Biochemist: The target is a RelE/ParE family toxin from a Sphingomonas type II toxin-antitoxin system.

Target sequence: MRAELSAAALRDLEAIERYWVPRDPDLYRDLTRALENTFEFLLDRPSAGSIVEKSSVRKWRIGRTPFLLFYRTKPDLLFVTRIRHQHQNWRRHN

Starting nanobody, numbered sequentially along its chain: QVQLQESGGGLVQAGDSLRLSCAASGRTLISKYMGWFRQAPGKEREFVAASSIVIAYADSVKGRFTISRNNAKNTVYLQMNSLKPEDTAVYYCVAGPGNLFGFLLDDEGGDYWGQGTQVTVSS

All structures and binding outcomes here are computed predictions, not measurements.

If the binder carries V54I/I55F/F103Y, does its binding get stronger?

Structural biologist: No, it is predicted to weaken. In CDR2, I54 keeps valine's contacts with target A3, L5 and F39 but loses E4. F55 retains the backbone hydrogen bonds to target A3 and L5 and reaches R2, while Y103 in CDR3 loses a faint contact with target E17. No single change can be blamed, and the starting design remains the parent.

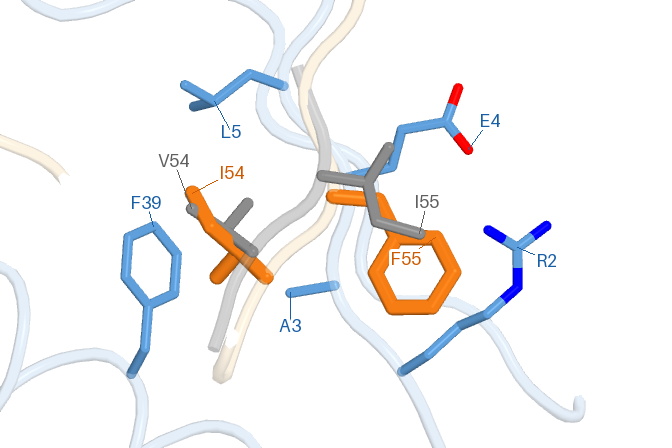
V54I/I55F beside target R2, A3, E4, L5 and F39, with old side chains gray, new ones orange and target residues blue. Each close-up shows one of several predicted models, with close polar atoms joined by dashes; the discussion ignores those that don't recur across predictions.

Biochemist: Does I55F/A56L/N99A bind more or less avidly than the parent?

Structural biologist: Far less avidly, by prediction, with no reliable placement on the target. In the parent, A56 sits against target L5, and N99 hydrogen-bonds to the backbone of target T32. Alanine's side chain cannot make that bond, and larger residues at 55 and 56 may crowd the target's strand.

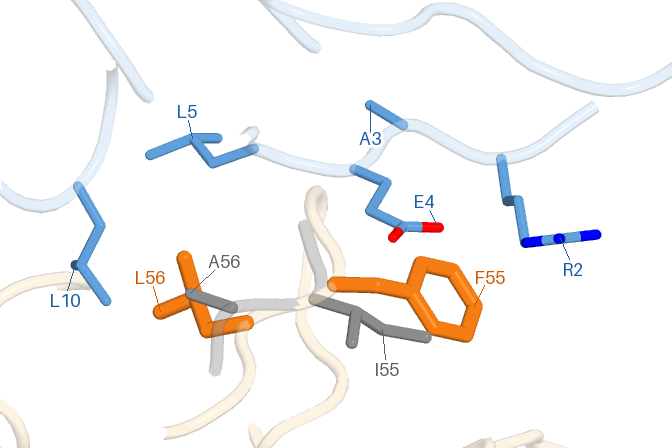
I55F/A56L beside target R2 to L5 and L10.

Biochemist: What's the likely effect of I53T/Y57Q?

Structural biologist: Likely a loss in binding. Binder I53 rests on F39, E40 and L43 of a target helix, whereas threonine only grazes A3 and L43. Position 57 stays marginal. Although binder L105 gains contacts with target L13, E14 and E17, the lost hydrophobic packing at 53 probably matters more.

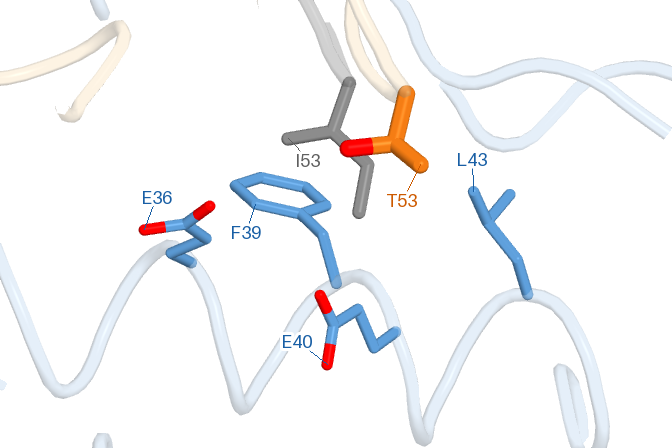
I53T near target E36, F39, E40 and L43.

Biochemist: Does I53L/I55M/Y57L make a better or a worse binder?

Structural biologist: A worse one, as modelled. L53 keeps target E40 but loses F39 and L43, suggesting that shape matters here as well as hydrophobicity. M55 preserves the backbone pairing, and L57 only brushes target L10.

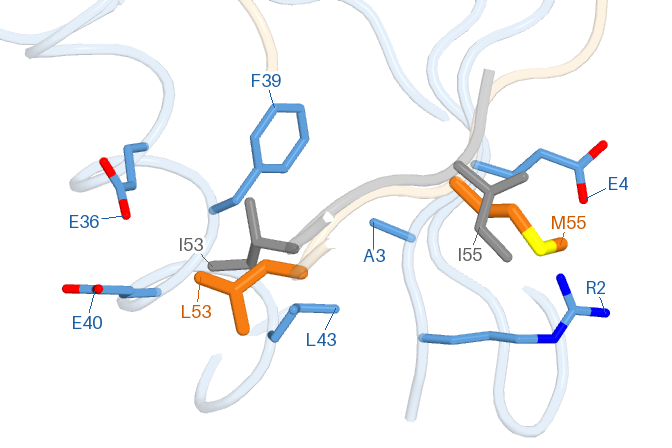
I53L/I55M with target R2 to E4, F39, E40 and L43.

Biochemist: What's the binding verdict on V54I/F101G/L104T?

Structural biologist: Very unfavorable, with no dependable complex predicted. The parent's F101 lies against target L5, L13 and T32, and its L104 against V21 and Y28. Glycine and threonine remove much of that nonpolar surface, which could unseat CDR3, though V54I may contribute.

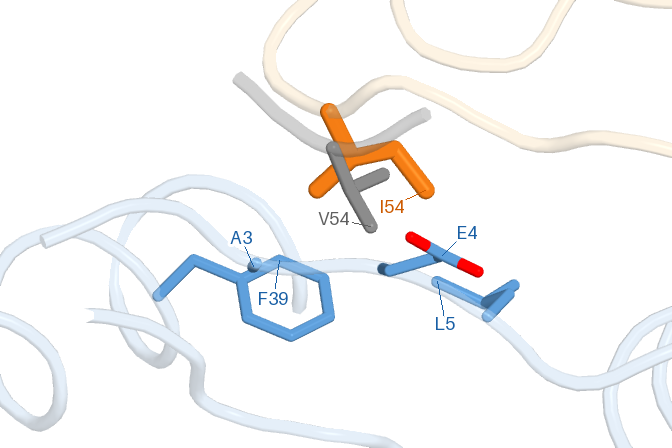
V54I beside target A3, E4, L5 and F39.

Biochemist: Would Y57R/N99F strengthen binding?

Structural biologist: Yes, predicted binding gets stronger. Where Y57 hardly reaches target E4, arginine forms a salt bridge with it. F99 trades the hydrogen bond to target T32 for packing against L13, L35, E36 and F39, a largely hydrophobic helical patch suited to an aromatic ring. Binder A56 also gains target L10, while F101 gives up L13. Either change could drive the gain, and both enter the new parent.

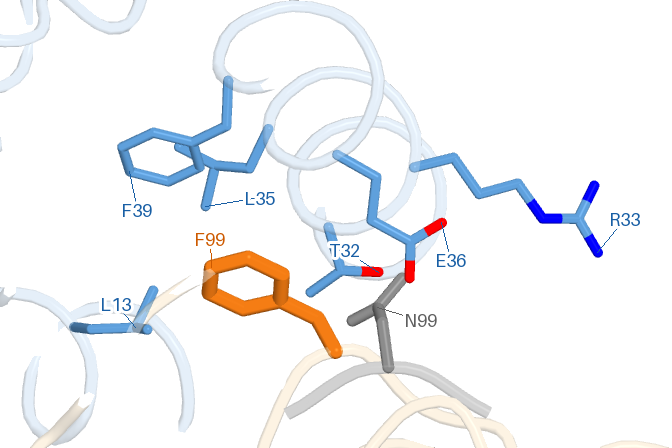
N99F among target L13, T32, L35, E36 and F39.

Biochemist: Is G98I/F99Y more or less avid than this parent?

Structural biologist: Much less avid in the prediction, which yields no trustworthy arrangement. Tyrosine would bring a hydroxyl into the nonpolar patch around target L35 and F39. Binder G98 has no stable target contact, but replacing glycine with a branched residue may distort the loop.

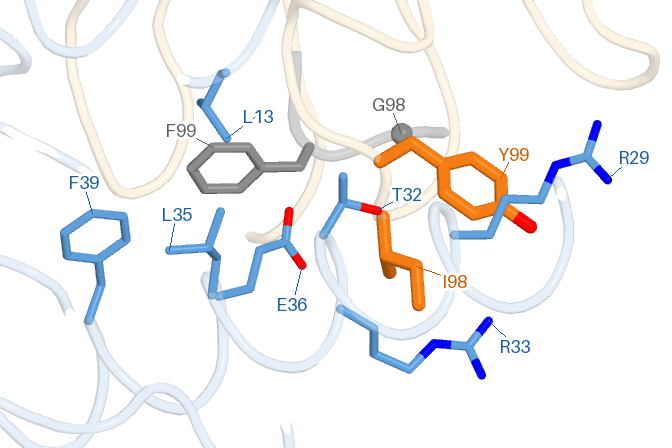
G98I/F99Y with target L13, T32, L35, E36 and F39.

Biochemist: What is I53L/L105Y likely to do?

Structural biologist: Weaker binding is expected. L53 again holds target E40 while losing F39 and L43, and binder F99 loses target L13. Y105 skims target P25 and R29, adding little to leucine's faint R29 contact. The repeated packing loss suggests isoleucine fits 53 better.

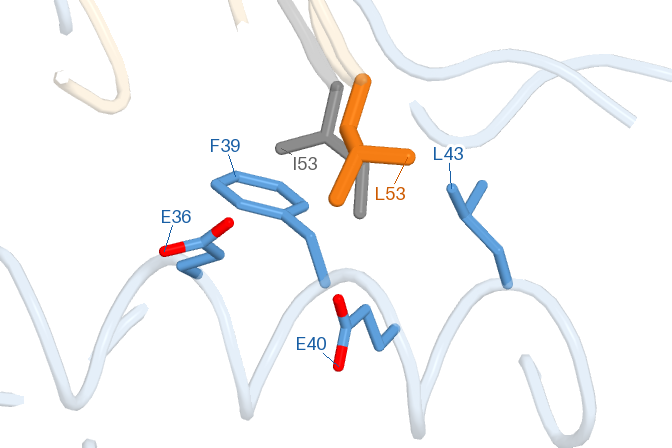
I53L beside target E36, F39, E40 and L43.

Biochemist: Is the binder better or worse with F101D/G102Y?

Structural biologist: Far worse, according to the prediction. In this parent, F101 contacts target L10 and E14. Aspartate holds neither, plausibly because its charge suits neither leucine nor glutamate. Y102 only grazes target L5 and L10. Binder L100 and F103 gain packing, but K32 loses its packing on target E36, and A56 on target L10.

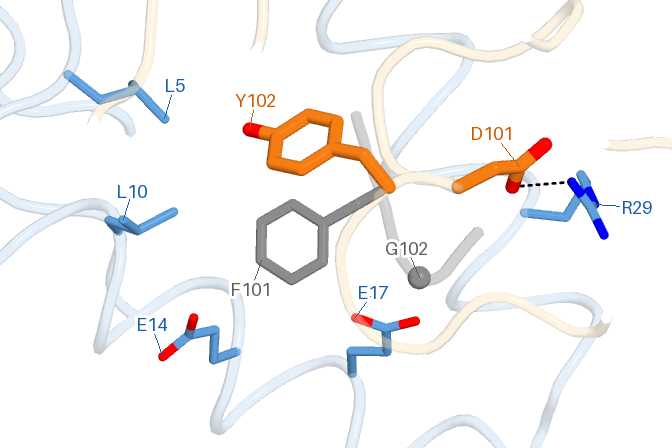
F101D/G102Y near target L5, L10, E14, E17 and R29.

Biochemist: What's the verdict on I53T/F101W/D106R?

Structural biologist: Unfavorable, with much weaker predicted binding. T53 makes only glancing contacts in place of isoleucine's packing on the target helix. W101 keeps target L10 but not E14, R106 loses a slight touch on target R29, and binder A56 slips off target L10. These losses may add up.

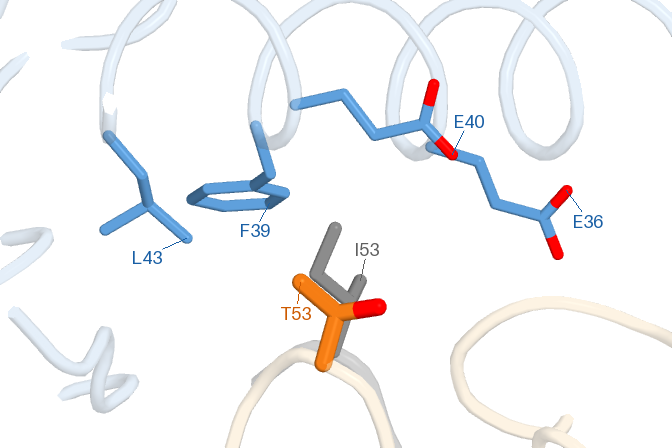
I53T alongside target E36, F39, E40 and L43.

Biochemist: With K32V/L105K, does binding get stronger?

Structural biologist: No, it is predicted to weaken sharply, leaving no credible bound structure. The parent's K32, in CDR1, forms a salt bridge with target E36, which valine cannot make. K105 would also put a positive charge near target R29, so both changes may be electrostatically costly.

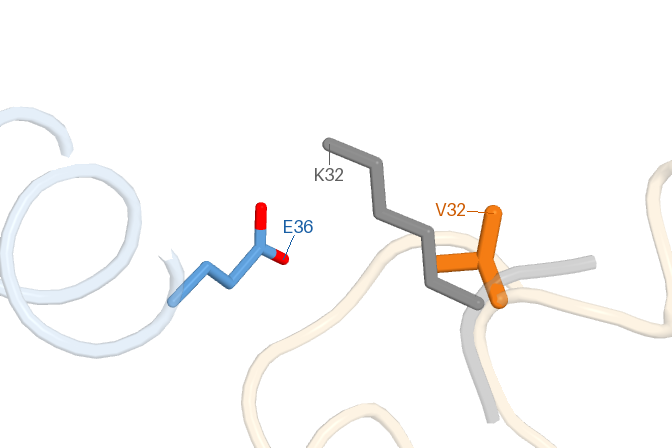
K32V and target E36, with the variant laid onto the parent's pose.

Biochemist: Does G98D/F99L bind more or less avidly?

Structural biologist: Far less avidly, as computed. L99 keeps target L35 and F39 but lacks the ring's contacts with L13 and E36, so it may underfill the patch. Neither residue at 98 steadily touches the target, so any cost there is presumably indirect.

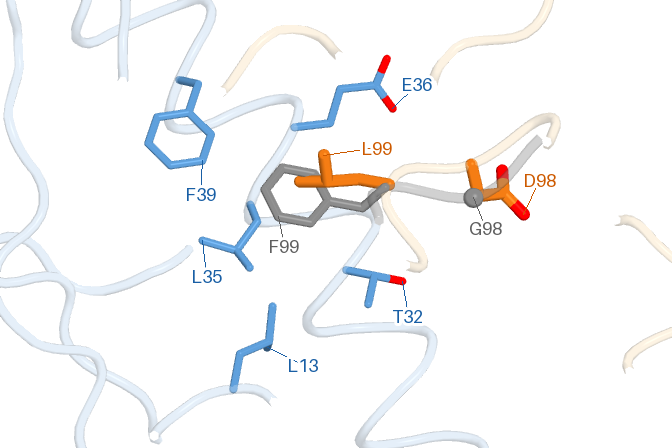
G98D/F99L with target L13, T32, L35, E36 and F39.

Biochemist: What's the likely effect of I53F/V54T/G98N?

Structural biologist: A large predicted loss, with no convincing docked position. Phenylalanine may be too bulky for isoleucine's place on the target helix, and T54 adds polarity where valine meets target L5 and F39. Losing the flexible G98 is another possible cause.

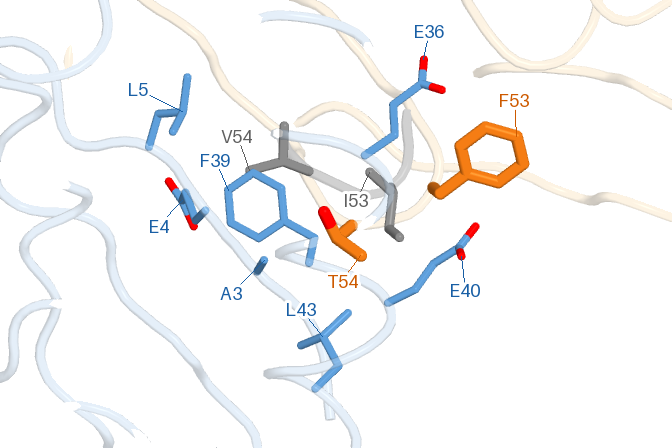
I53F/V54T near target L5, F39, E40 and L43, with the variant laid onto the parent's pose.

Biochemist: Does I55V/D59E/D106N give a better or a worse binder?

Structural biologist: A better binder, by prediction. V55 keeps the backbone bonds to target A3 and L5 and the packing against E4. E59 exchanges aspartate's salt bridge to target R11 for contact with A7, and N106 loses a faint contact with target R29. These contacts don't readily explain the gain. This design becomes the parent.

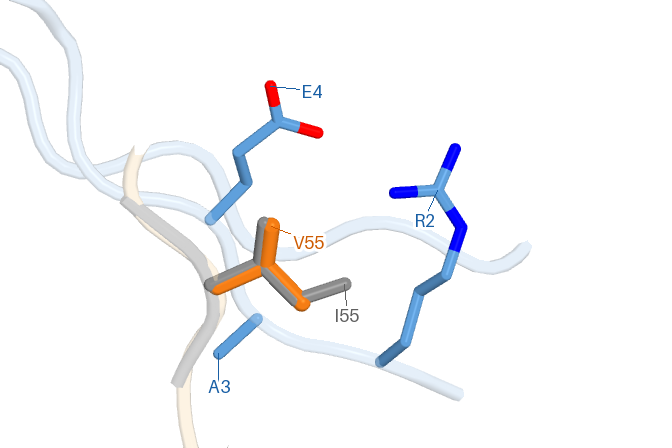
I55V beside target R2, A3 and E4.

Biochemist: What's the binding verdict on V54A/F103A/E108S?

Structural biologist: Unfavorable: modelled binding is weaker. A54 retains target A3 and F39 but loses E4 and L5, and binder A56 also leaves L5. A103 gives up packing against target E17, and S108 the salt bridge to target R33. Each shortened side chain could share the blame.

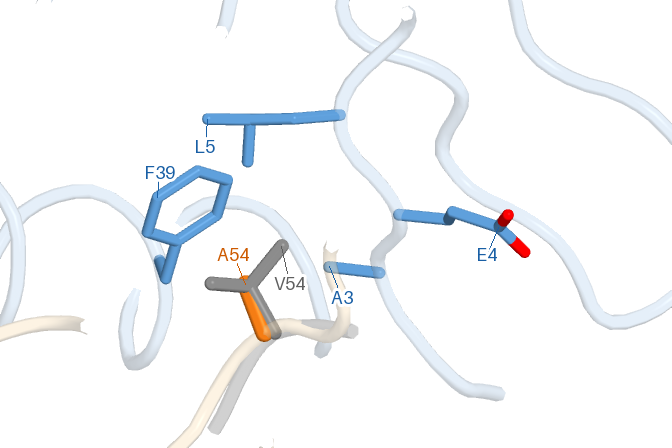
V54A with target A3, E4, L5 and F39.

Biochemist: If the binder carries E59D/L100N/L105R, does it bind more strongly?

Structural biologist: No, predicted binding falls steeply, even though D59 regains the salt bridge to target R11 and keeps A7. N100 loses leucine's light contacts with target L5, L10 and L13, and R105 a light contact with target E17. Such small losses hardly explain the size of the drop.

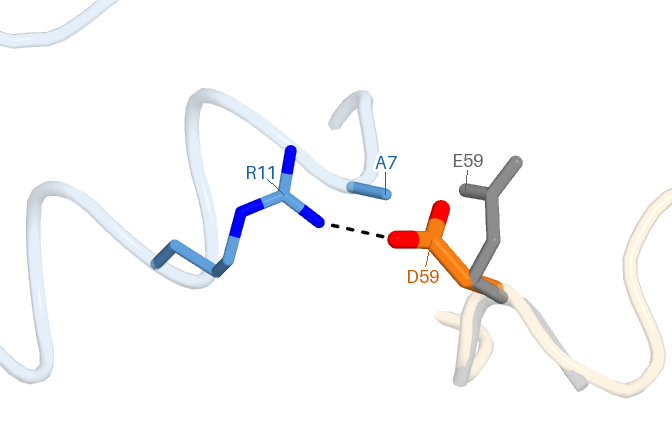
E59D near target A7 and R11.

Biochemist: Is L100N/F101W/N106R more or less avid than the parent?

Structural biologist: Less avid, as modelled. This parent's F101 and N106 have no consistent target contacts, whereas W101 reaches target L13 and F39, and R106 forms a salt bridge with target E17. The cost of a polar N100, which loses touch with the target's leucines, may outweigh these additions.

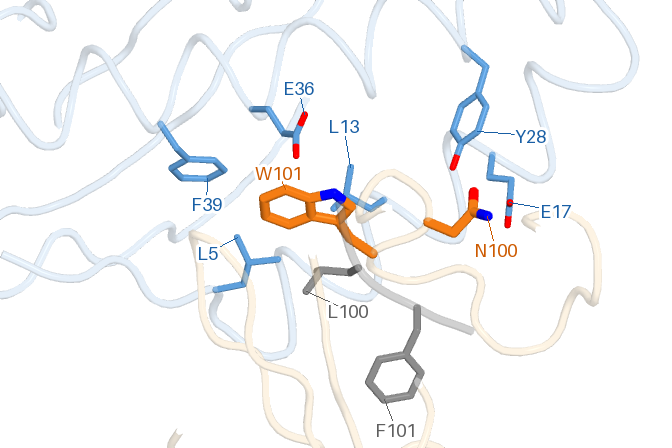
L100N/F101W near target L5, L13 and F39, with the parent laid onto the new pose.

Biochemist: What's the likely effect of L100N/L105R?

Structural biologist: A loss in binding is expected. Both leucines' faint contacts disappear, and binder V55 loses packing against target E4, though F103 gains target L10. The drop is smaller than with E59D included, suggesting that glutamate suits 59 better, at least in this background.

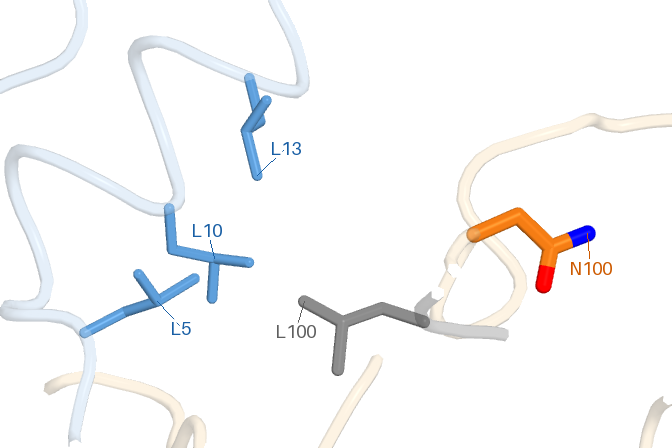
L100N beside target L5, L10 and L13.

Biochemist: Which design is best overall?

Structural biologist: The one carrying I55V/Y57R/D59E/N99F/D106N. It is predicted to bind far better than the start, with moderate confidence in its interface.

Its sequence is: QVQLQESGGGLVQAGDSLRLSCAASGRTLISKYMGWFRQAPGKEREFVAASSIVVARAESVKGRFTISRNNAKNTVYLQMNSLKPEDTAVYYCVAGPGFLFGFLLNDEGGDYWGQGTQVTVSS

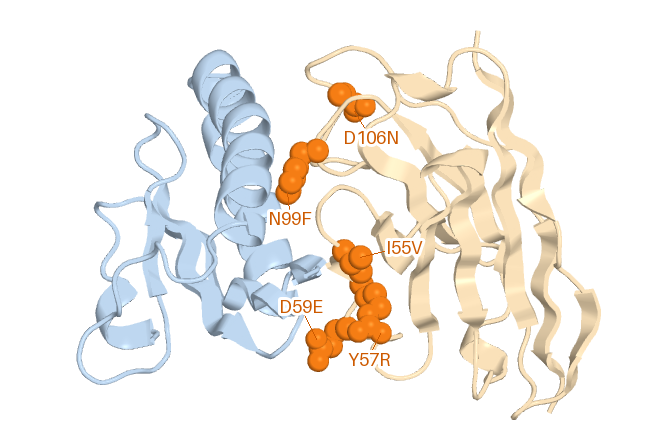
The final complex, with the target pale blue, the binder pale orange and side chains differing from the start as orange spheres.

Biochemist: What does this target want from a binder?

Structural biologist: The predictions favor a CDR2 that pairs with the target's strand at A3 and L5 through the backbone of position 55, flanked by compact, nonpolar V54 and A56. They favor isoleucine at 53 against target F39 and L43, and phenylalanine at 99 against target L35, E36 and F39. Framework F47 covers target L10, E59 meets target A7, and F103 and L104 engage target E17. Around this core, binder K32, R57 and E108 complement the charges of target E36, E4 and R33, respectively.

The predictions disfavor designs that reshape I53, replace G98, put leucine or tyrosine at 99, make L100 polar, or remove the charge at 32 or 108. Because the changes come in groups, these individual preferences remain inferences, and an added salt bridge does not guarantee better predicted binding.